Designing a minibinder against a SpoVG family protein

This site poses a problem of mixed chemistry. Along one helix and the neighbouring strands and loop, the target presents arginines and lysines interspersed with hydrophobic side chains. A binder has to cover the nonpolar surface while accommodating the charges around it.

The target is a septation protein of the SpoVG family from Candidatus Pseudoruminococcus, possibly a single domain of it: MTITDIVIETEEVQNAKPQRRLAKARIVIDGSLKINDIQILKNNKRMFVEFPCPQGNSSNPYIIPLNRNIRAYIEREIIGKYLSERKWHNDMS

The starting binder has 70 residues: NYYYYSEESEEYIEQLKEILKEIVEYLAEKSPEGRKLYRRVERMLSSKKVNIEMFFEMMYYADEILDRLQ

This is the structural model for those sequences.
């Protein structure tokens, strides 16, 4: 499985949740499937992503990785790109 | 001993390791906390016992240090 075209969309930071929402992402899988509205978050221990879900129901996403390795791969790609972009933005300021 | 693969290429896994290294090398130049994280990541990447949770934990700490940089 190949992930391409990772785009990070920075959000205004206004979080009332215990988890902090950092940004959104969209990706392309195998040049064939686009997934929009992936959330990038962190809690007190780690960073992670949430896949697109119905409004008000984040426990039942529309798209669910069925394999721990695939989920981990997608998370690493997206979070890695996010941190790289944060580094660039920090350098510019 | 875990070593996560995305497709079938170790080249891809090395690219992910390089991204983390670049971020922590940058942070090491910016603060003592960044230097500590750099050393921790360097030991992790040299180890035969790297797992995916360690990457996400290190990325979390990197993001926390970035938050504290003015």
């Amino acid at each position: 499985m190949t992930i391409t075209d990772i785009v990070i969309e920075t959000e205004e930071v206004q979080n009332a949740k215990p988890q902090r929402r950092l940004a959104k992402a969209r990706i392309v899988i195998d040049g064939s499937l686009k997934i929009n509205d992936i959330q990038i978050l962190k809690n007190n221990k780690r960073m992670f992503v949430e896949f697109p879900c119905p409004q008000g129901n984040s426990s039942n996403p529309y798209i669910i990785p069925l394999n721990r390795n695939i989920r981990a791969y997608i998370e690493r790609e997206i979070i890695g790109k996010y941190l790289s972009e944060r580094k660039w933005h920090n350098d510019m300021s | 001993n875990y070593y996560y693969y995305s497709e079938e290429s170790e080249e891809y896994i090395e690219q992910l390791k390089e991204i983390l290294k670049e971020i922590v090398e940058y942070l090491a130049e910016k603060s003592p906390e960044g230097r500590k994280l750099y050393r921790r990541v360097e030991r992790m990447l040299s180890s035969k016992k790297v797992n995916i949770e360690m990457f996400f934990e290190m990325m979390y700490y990197a993001d926390e240090i970035l938050d504290r940089l003015q």

Every structure and binding effect here comes from computation, and none from measurement. The binder meets the target with its first and third helices. Each design makes replacements in the parent, the best binder so far, and is compared with it. Replacements always refer to binder residues.

1. Q: True or false: Y26Q+E64Q is predicted to bind less tightly than the parent. A: True, it is predicted to bind less tightly. In the parent, Y26 on helix 1 lies against target K87 and D91 and hydrogen-bonds to N90 and D91, while E64 on helix 3 forms a salt bridge with target K42. The glutamines remove a ring and a charge, and the variant finds no reliable placement. Either loss could be responsible.

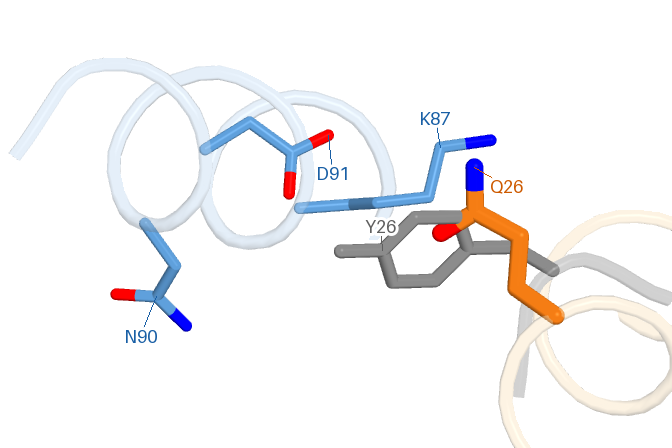
Y26Q beside target K87, N90 and D91, with the old side chain gray, the new one orange and target residues blue. The close-ups each come from a single predicted structure, whose polar contacts are dashed; the text goes by what most predictions agree on, which may be fewer bonds.

2. Q: Is M59V on helix 3 favourable or unfavourable for predicted binding? A: Neither; it looks neutral. Valine keeps methionine's contacts with target I79 and L83 and adds M47, while a few neighbouring contacts shift. This hydrophobic patch seems to accept either nonpolar side chain. The parent stays.

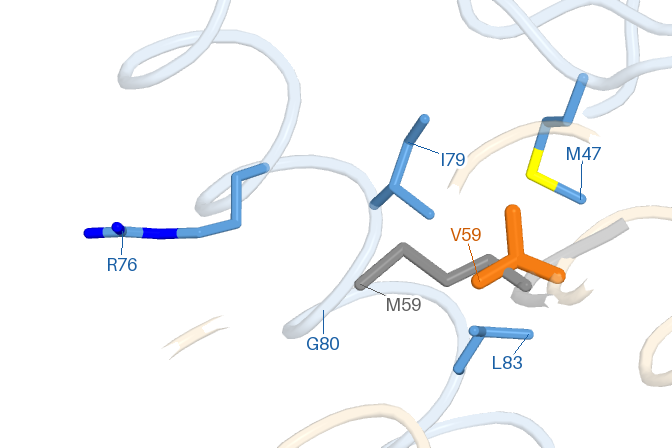
M59V with target M47, I79 and L83.

3. Q: Would you keep L16H+D63W or drop it? A: Drop it; predicted binding suffers badly. In the parent, L16 on helix 1 rests against target R76. D63 on helix 3 forms salt bridges with target K42 and R86 and a hydrogen bond to Y82, and tryptophan has no charge to offer them. The variant cannot be placed with confidence, and this design does not separate the two replacements.

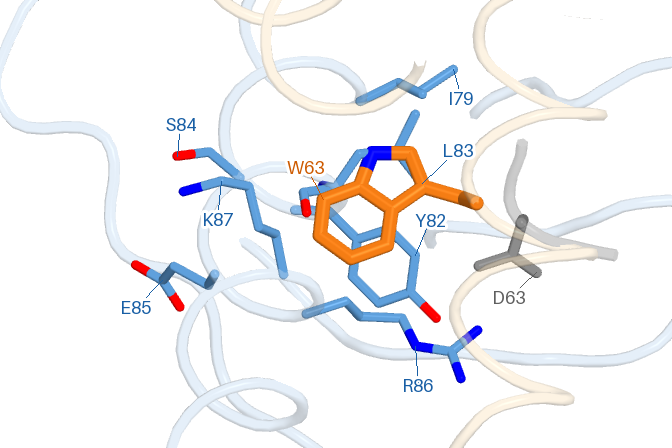
D63W near target Y82, L83 and R86, with the variant overlaid on the earlier pose.

4. Q: True or false: Y12E+E53N is expected to bind less tightly than the parent. A: False; it is expected to bind more tightly. On helix 1, Y12 lies against target Y73, whereas E12 only grazes target R76. On helix 3, E53's salt bridge with target R46 becomes a hydrogen bond from N53. These contacts do not explain the gain, and neither replacement can claim it alone. Both carry forward into the new parent.

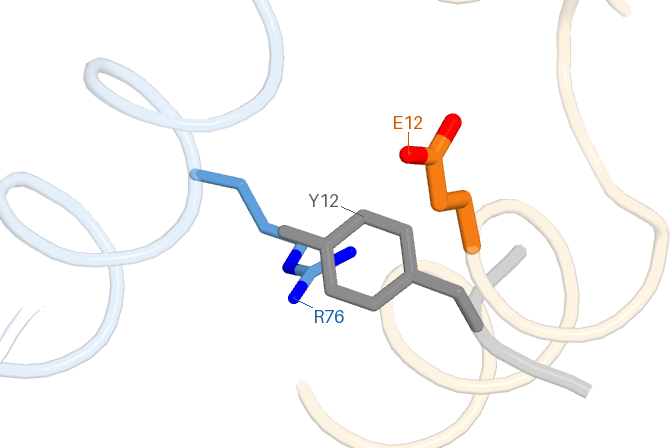
Y12E near target R76, with the old binder overlaid on the new pose.

5. Q: Is Y60G on helix 3 favourable or unfavourable in the prediction? A: Strongly favourable. Tyrosine presses against target K42, N44, K45 and R46, while glycine merely brushes K42 and M47. Some contacts with target I79 and L83 disappear, but binder E12 gains a salt bridge with target R76. Glycine usually costs helix stability, so a plausible inference is that the ring crowds the target loop and removing it lets the binder settle better. The parent now carries Y12E+E53N+Y60G.

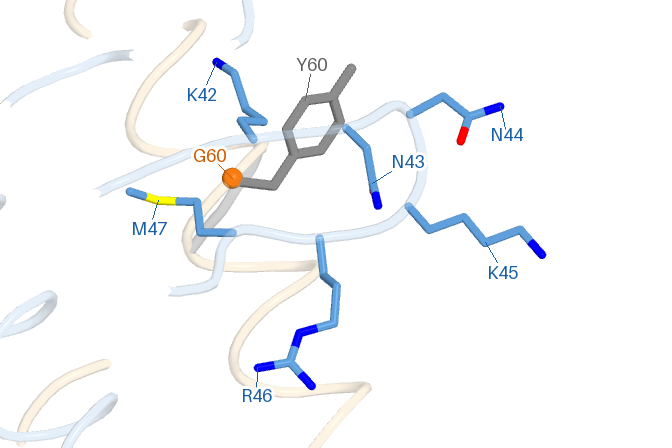
Y60G beside target residues K42 through M47.

6. Q: Would you keep Q15M+D67E or drop it? A: Drop it; modelled binding falls sharply. On helix 1, methionine contacts target R76 just as glutamine does. On helix 3, the longer acid at position 67 pairs with target R20 in place of R86. Losing the R86 salt bridge may matter, but Q15M could also contribute.

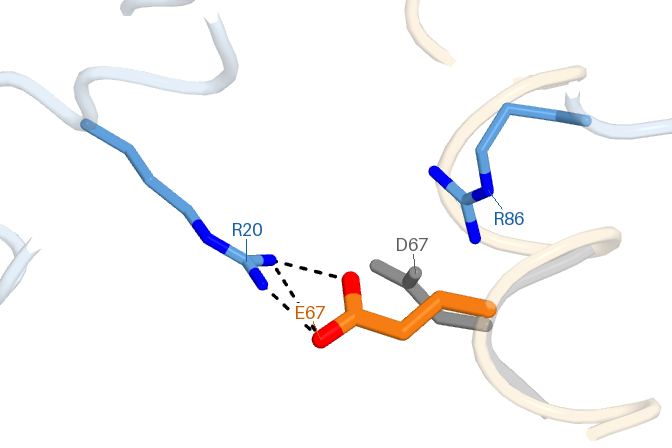
D67E with target R20 and R86.

7. Q: True or false: I19M is predicted to bind less tightly than the parent. A: False; predicted binding is roughly equal. Both side chains reach from helix 1 to target R76 and G80, and nonpolar bulk probably suits the open space over that glycine. Added contacts, from binder S9 to target N69 and binder F56 to target A72, bring no clear benefit. The parent keeps I19.

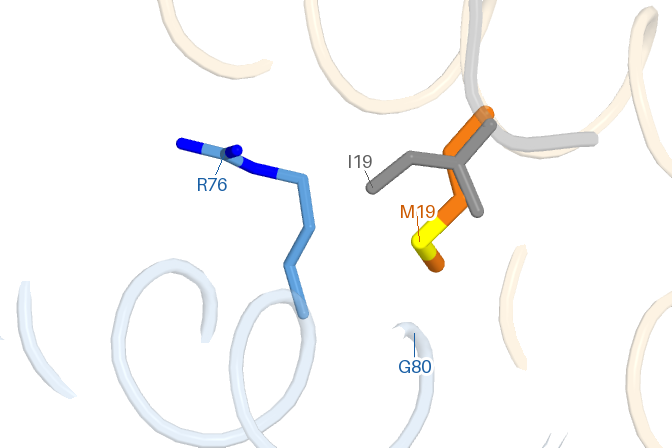
I19M with target R76 and G80.

8. Q: Is Y2G+D63L favourable or unfavourable for computed binding? A: Strongly unfavourable, with no dependable binding position. Y2 sits in the binder's opening loop and has no lasting target contact. Leucine at 63 is close to aspartate in size but cannot form its salt bridges with target K42 and R86 or its hydrogen bond to Y82. That makes D63L the likelier cause, though it is not isolated.

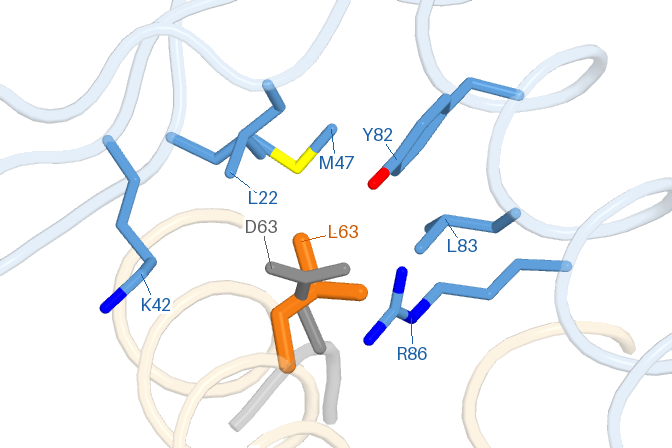
D63L among target K42, M47, Y82 and R86.

9. Q: Would you keep E7N+D63L or drop it? A: Drop it; predicted binding is much weaker. E7, in the opening loop, only skims target N69, while D63L again removes the acid that links target K42 and R86. The variant has no trustworthy placement. The same outcome with a different partner strengthens the suspicion of D63L.

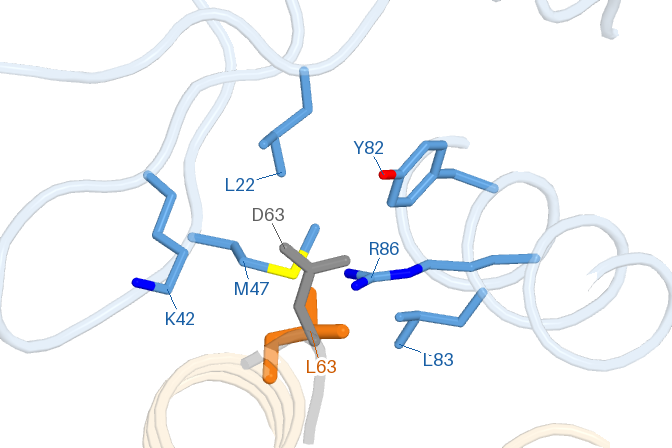
D63L with target K42, Y82, L83 and R86.

10. Q: True or false: E12W is modelled to bind less tightly than the parent. A: True, its modelled binding is weaker. Tryptophan lies across target N69, A72 and Y73 and hydrogen-bonds to R76 through backbone. It gives up glutamate's salt bridge with R76, and binder I52 loses touch with target A72. Beside this arginine, a negative charge appears to be worth more than a large ring.

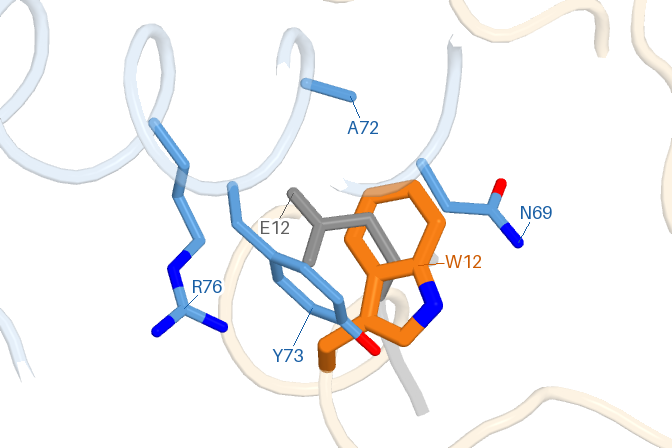
E12W with target N69, A72, Y73 and R76.

11. Q: Is E8L+D63L favourable or unfavourable for expected binding? A: Strongly unfavourable. Loop residue E8 has only a glancing contact with target R68, whereas D63 holds target K42, Y82 and R86. Once more the complex cannot be modelled with confidence. The shared loss of aspartate is the simplest explanation, although E8L may add to the damage.

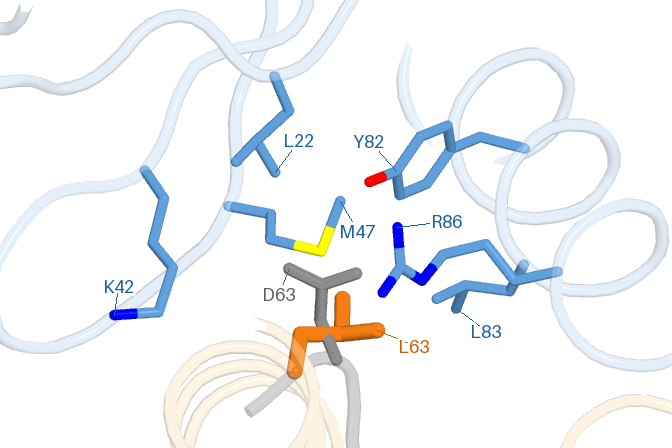
D63L near target L22, K42, Y82 and R86.

12. Q: Would you keep L16Q or drop it? A: Drop it; computed binding suffers greatly. Glutamine still lies against target R76 and adds hydrogen bonds to R76 and E77. However, binder E12 loses its salt bridge with R76, and binder Q15 and I19 lose contact with it too. Leucine probably helps hold this arginine where its neighbours can reach it, a role the new hydrogen bonds do not replace.

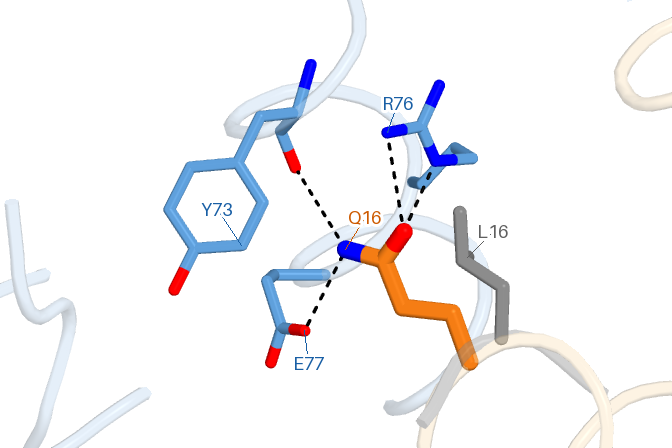
L16Q with target Y73, R76 and E77, with the old binder overlaid on the new pose.

13. Q: True or false: D63W alone is predicted to bind less tightly than the parent. A: True, the prediction is far weaker binding, with no convincing placement. This isolates position 63: one replacement there is enough to undo the modelled interface. Tryptophan may be too bulky, but the leucine variants also fare badly, so the lost charge and hydrogen bonding to target K42, Y82 and R86 are the likelier common cause.

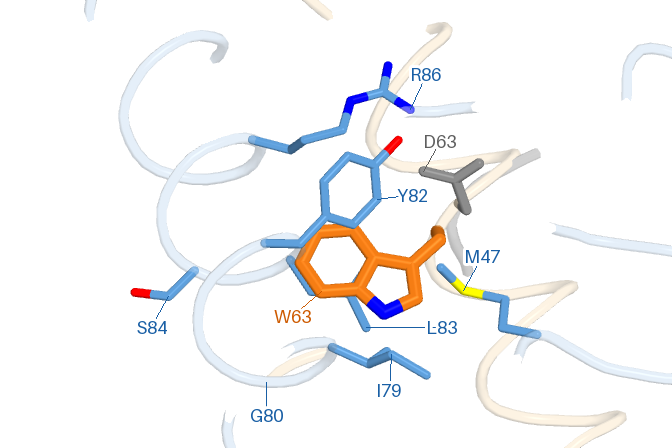
D63W near target M47, Y82, L83 and R86, with the variant overlaid on the earlier pose.

14. Q: Is L16Y favourable or unfavourable for predicted binding? A: Unfavourable. Tyrosine keeps contact with target R76 and adds a hydrogen bond to the backbone of A72. Yet binder E12 again loses its salt bridge with R76, and binder Y26 loses a hydrogen bond to the backbone of target K87. Like glutamine, tyrosine seems to disturb the arrangement around R76 that leucine supports.

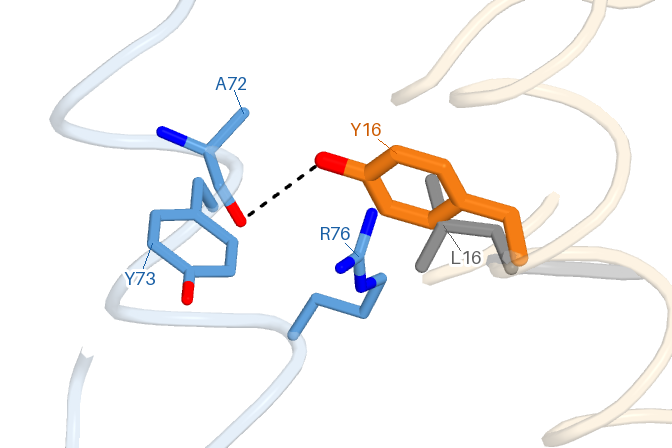
L16Y with target A72, Y73 and R76.

15. Q: Would you keep L16R+N53A or drop it? A: Drop it; binding is expected to weaken severely. R16 puts a positive charge close to target R76, and the salt bridges from binder E12 to R76 and from binder E22 to target K87 both disappear. A53 hardly reaches target R46, losing asparagine's hydrogen bond. Repulsion at position 16 is plausible, but the blame cannot be divided.

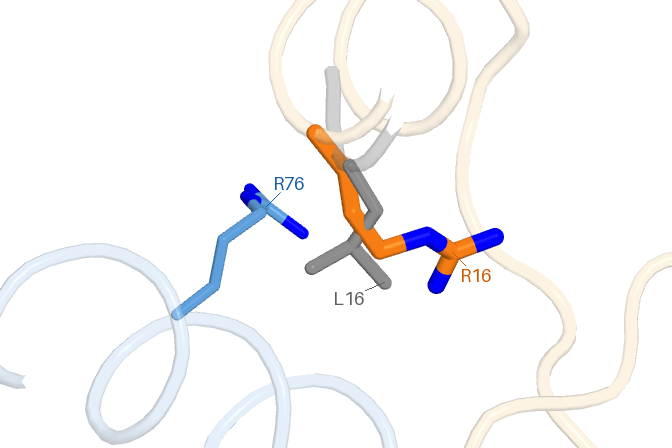
L16R beside target R76.

16. Q: True or false: E8L+I19M is computed to bind less tightly than the parent. A: True, its computed binding is weaker. The loop residue at position 8 trades a faint contact with target R68 for faint ones with N69 and A72. M19 keeps the contacts with target R76 and G80, while binder F56 loses R76. Since I19M alone looks neutral, E8L or the combination is the likely cause, perhaps through losing an acid near a positive surface.

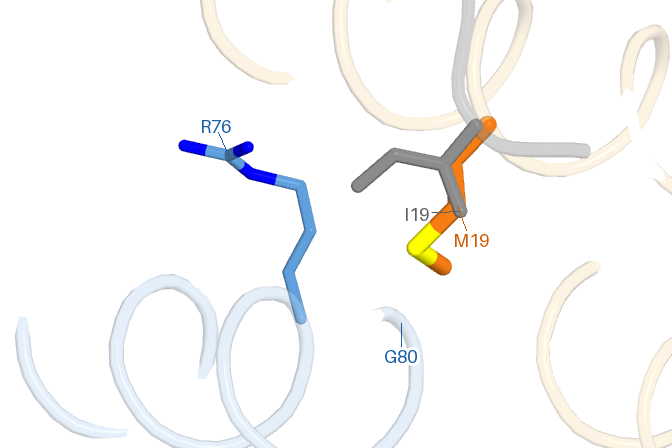
I19M beside target R76 and G80.

17. Q: Is Y3F favourable or unfavourable for modelled binding? A: Neither; it looks neutral. This replacement removes a hydroxyl from the opening loop, where neither ring makes lasting contact with the target. Binder Y26 loses its hydrogen bond to the backbone of target K87 at no apparent cost. The parent stays.

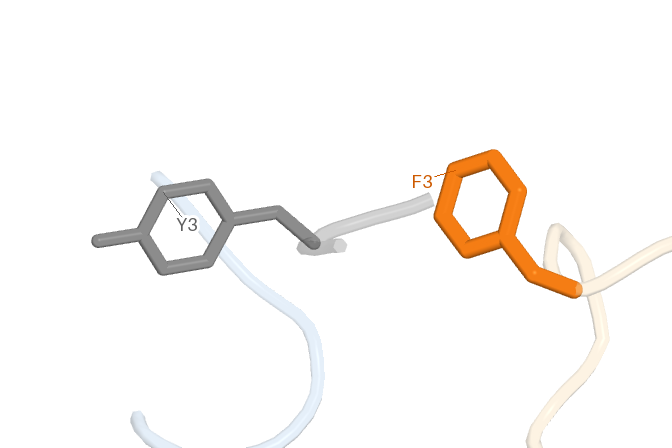
Y3F with no target residue close enough to draw, and the old binder overlaid on the new pose.

18. Q: Would you keep E8F+L66A or drop it? A: Drop it; predicted binding deteriorates sharply, and the placement is uncertain. In the parent, E8 grazes target R68, and L66 on helix 3 leans on target R86. Alanine may be too short to support that arginine, which also pairs with binder D63 and D67. E8F removes a charge as well, so either replacement could be responsible.

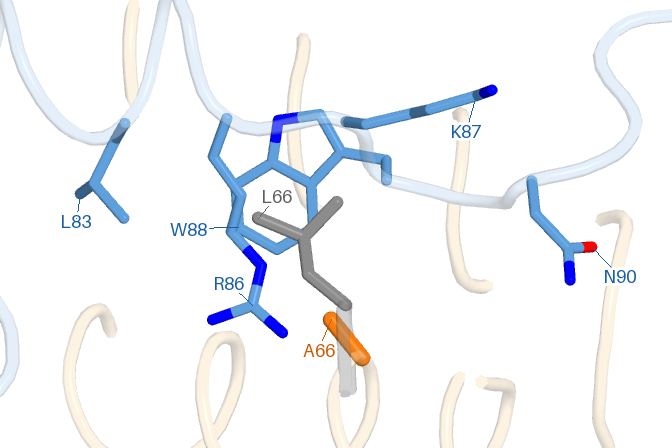
L66A near target L83, R86, K87 and N90.

19. Q: True or false: Y26N+D63W is expected to bind less tightly than the parent. A: True, far weaker binding is expected, with no reliable placement. Asparagine lacks the ring and reach with which Y26 engages target K87, N90 and D91, and tryptophan removes the salt bridges to target K42 and R86. D63W alone already gives this outcome, so the design says little about Y26N.

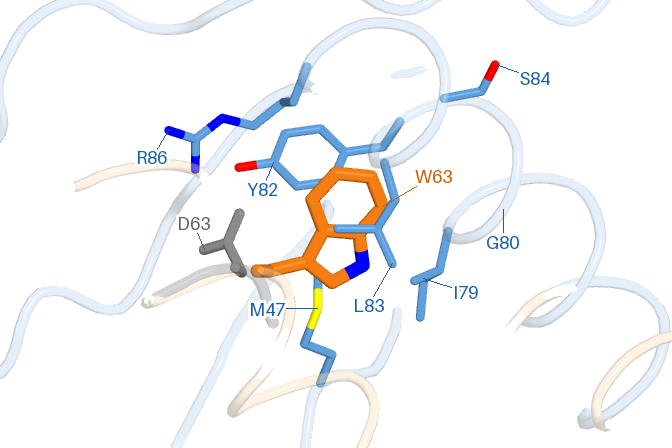
D63W among target M47, Y82, L83 and R86, with the variant overlaid on the earlier pose.

The best binder is design 5, carrying Y12E+E53N+Y60G. It is predicted to bind far better than the starting design, with a confidently modelled interface.

Its sequence is: NYYYYSEESEEEIEQLKEILKEIVEYLAEKSPEGRKLYRRVERMLSSKKVNINMFFEMMGYADEILDRLQ

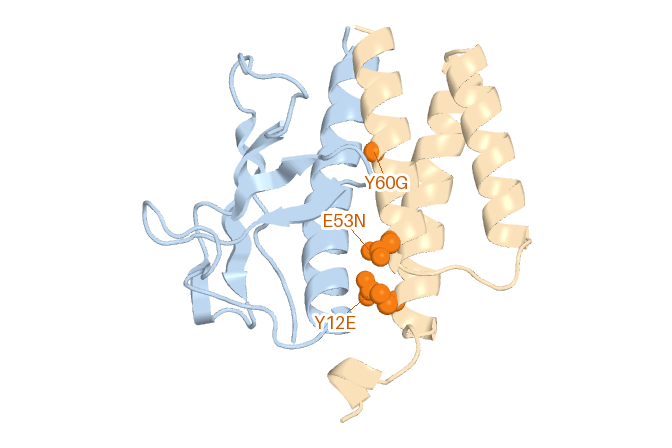
The final complex, with the target pale blue, the binder pale orange and side chains that differ from the start as orange spheres.

What does this target want from a binder? The predictions favour acids facing its positive residues, backed by nonpolar contacts. On helix 3, aspartate at binder position 63 engages target K42, Y82 and R86. On helix 1, glutamate at 12 and leucine at 16 work together around target R76. At position 60, facing the target loop, glycine is strongly preferred to tyrosine.

Binder positions 19 and 59 cover target G80 and L83 and tolerate the nonpolar exchanges tried. Binder F56 lies against target R46, E75, R76 and I79 but is untested. Binder Y26, N53, E64, L66 and D67 also contribute contacts and are reasonable to retain, though each is changed only alongside another residue.

The predictions argue against hydrophobic replacements at 63, a large ring at 12 or 60, and polar, aromatic or positive side chains at 16. They also advise caution with hydrophobic residues at position 8. An added contact is no reason to keep a replacement when it costs a well-placed charge pair.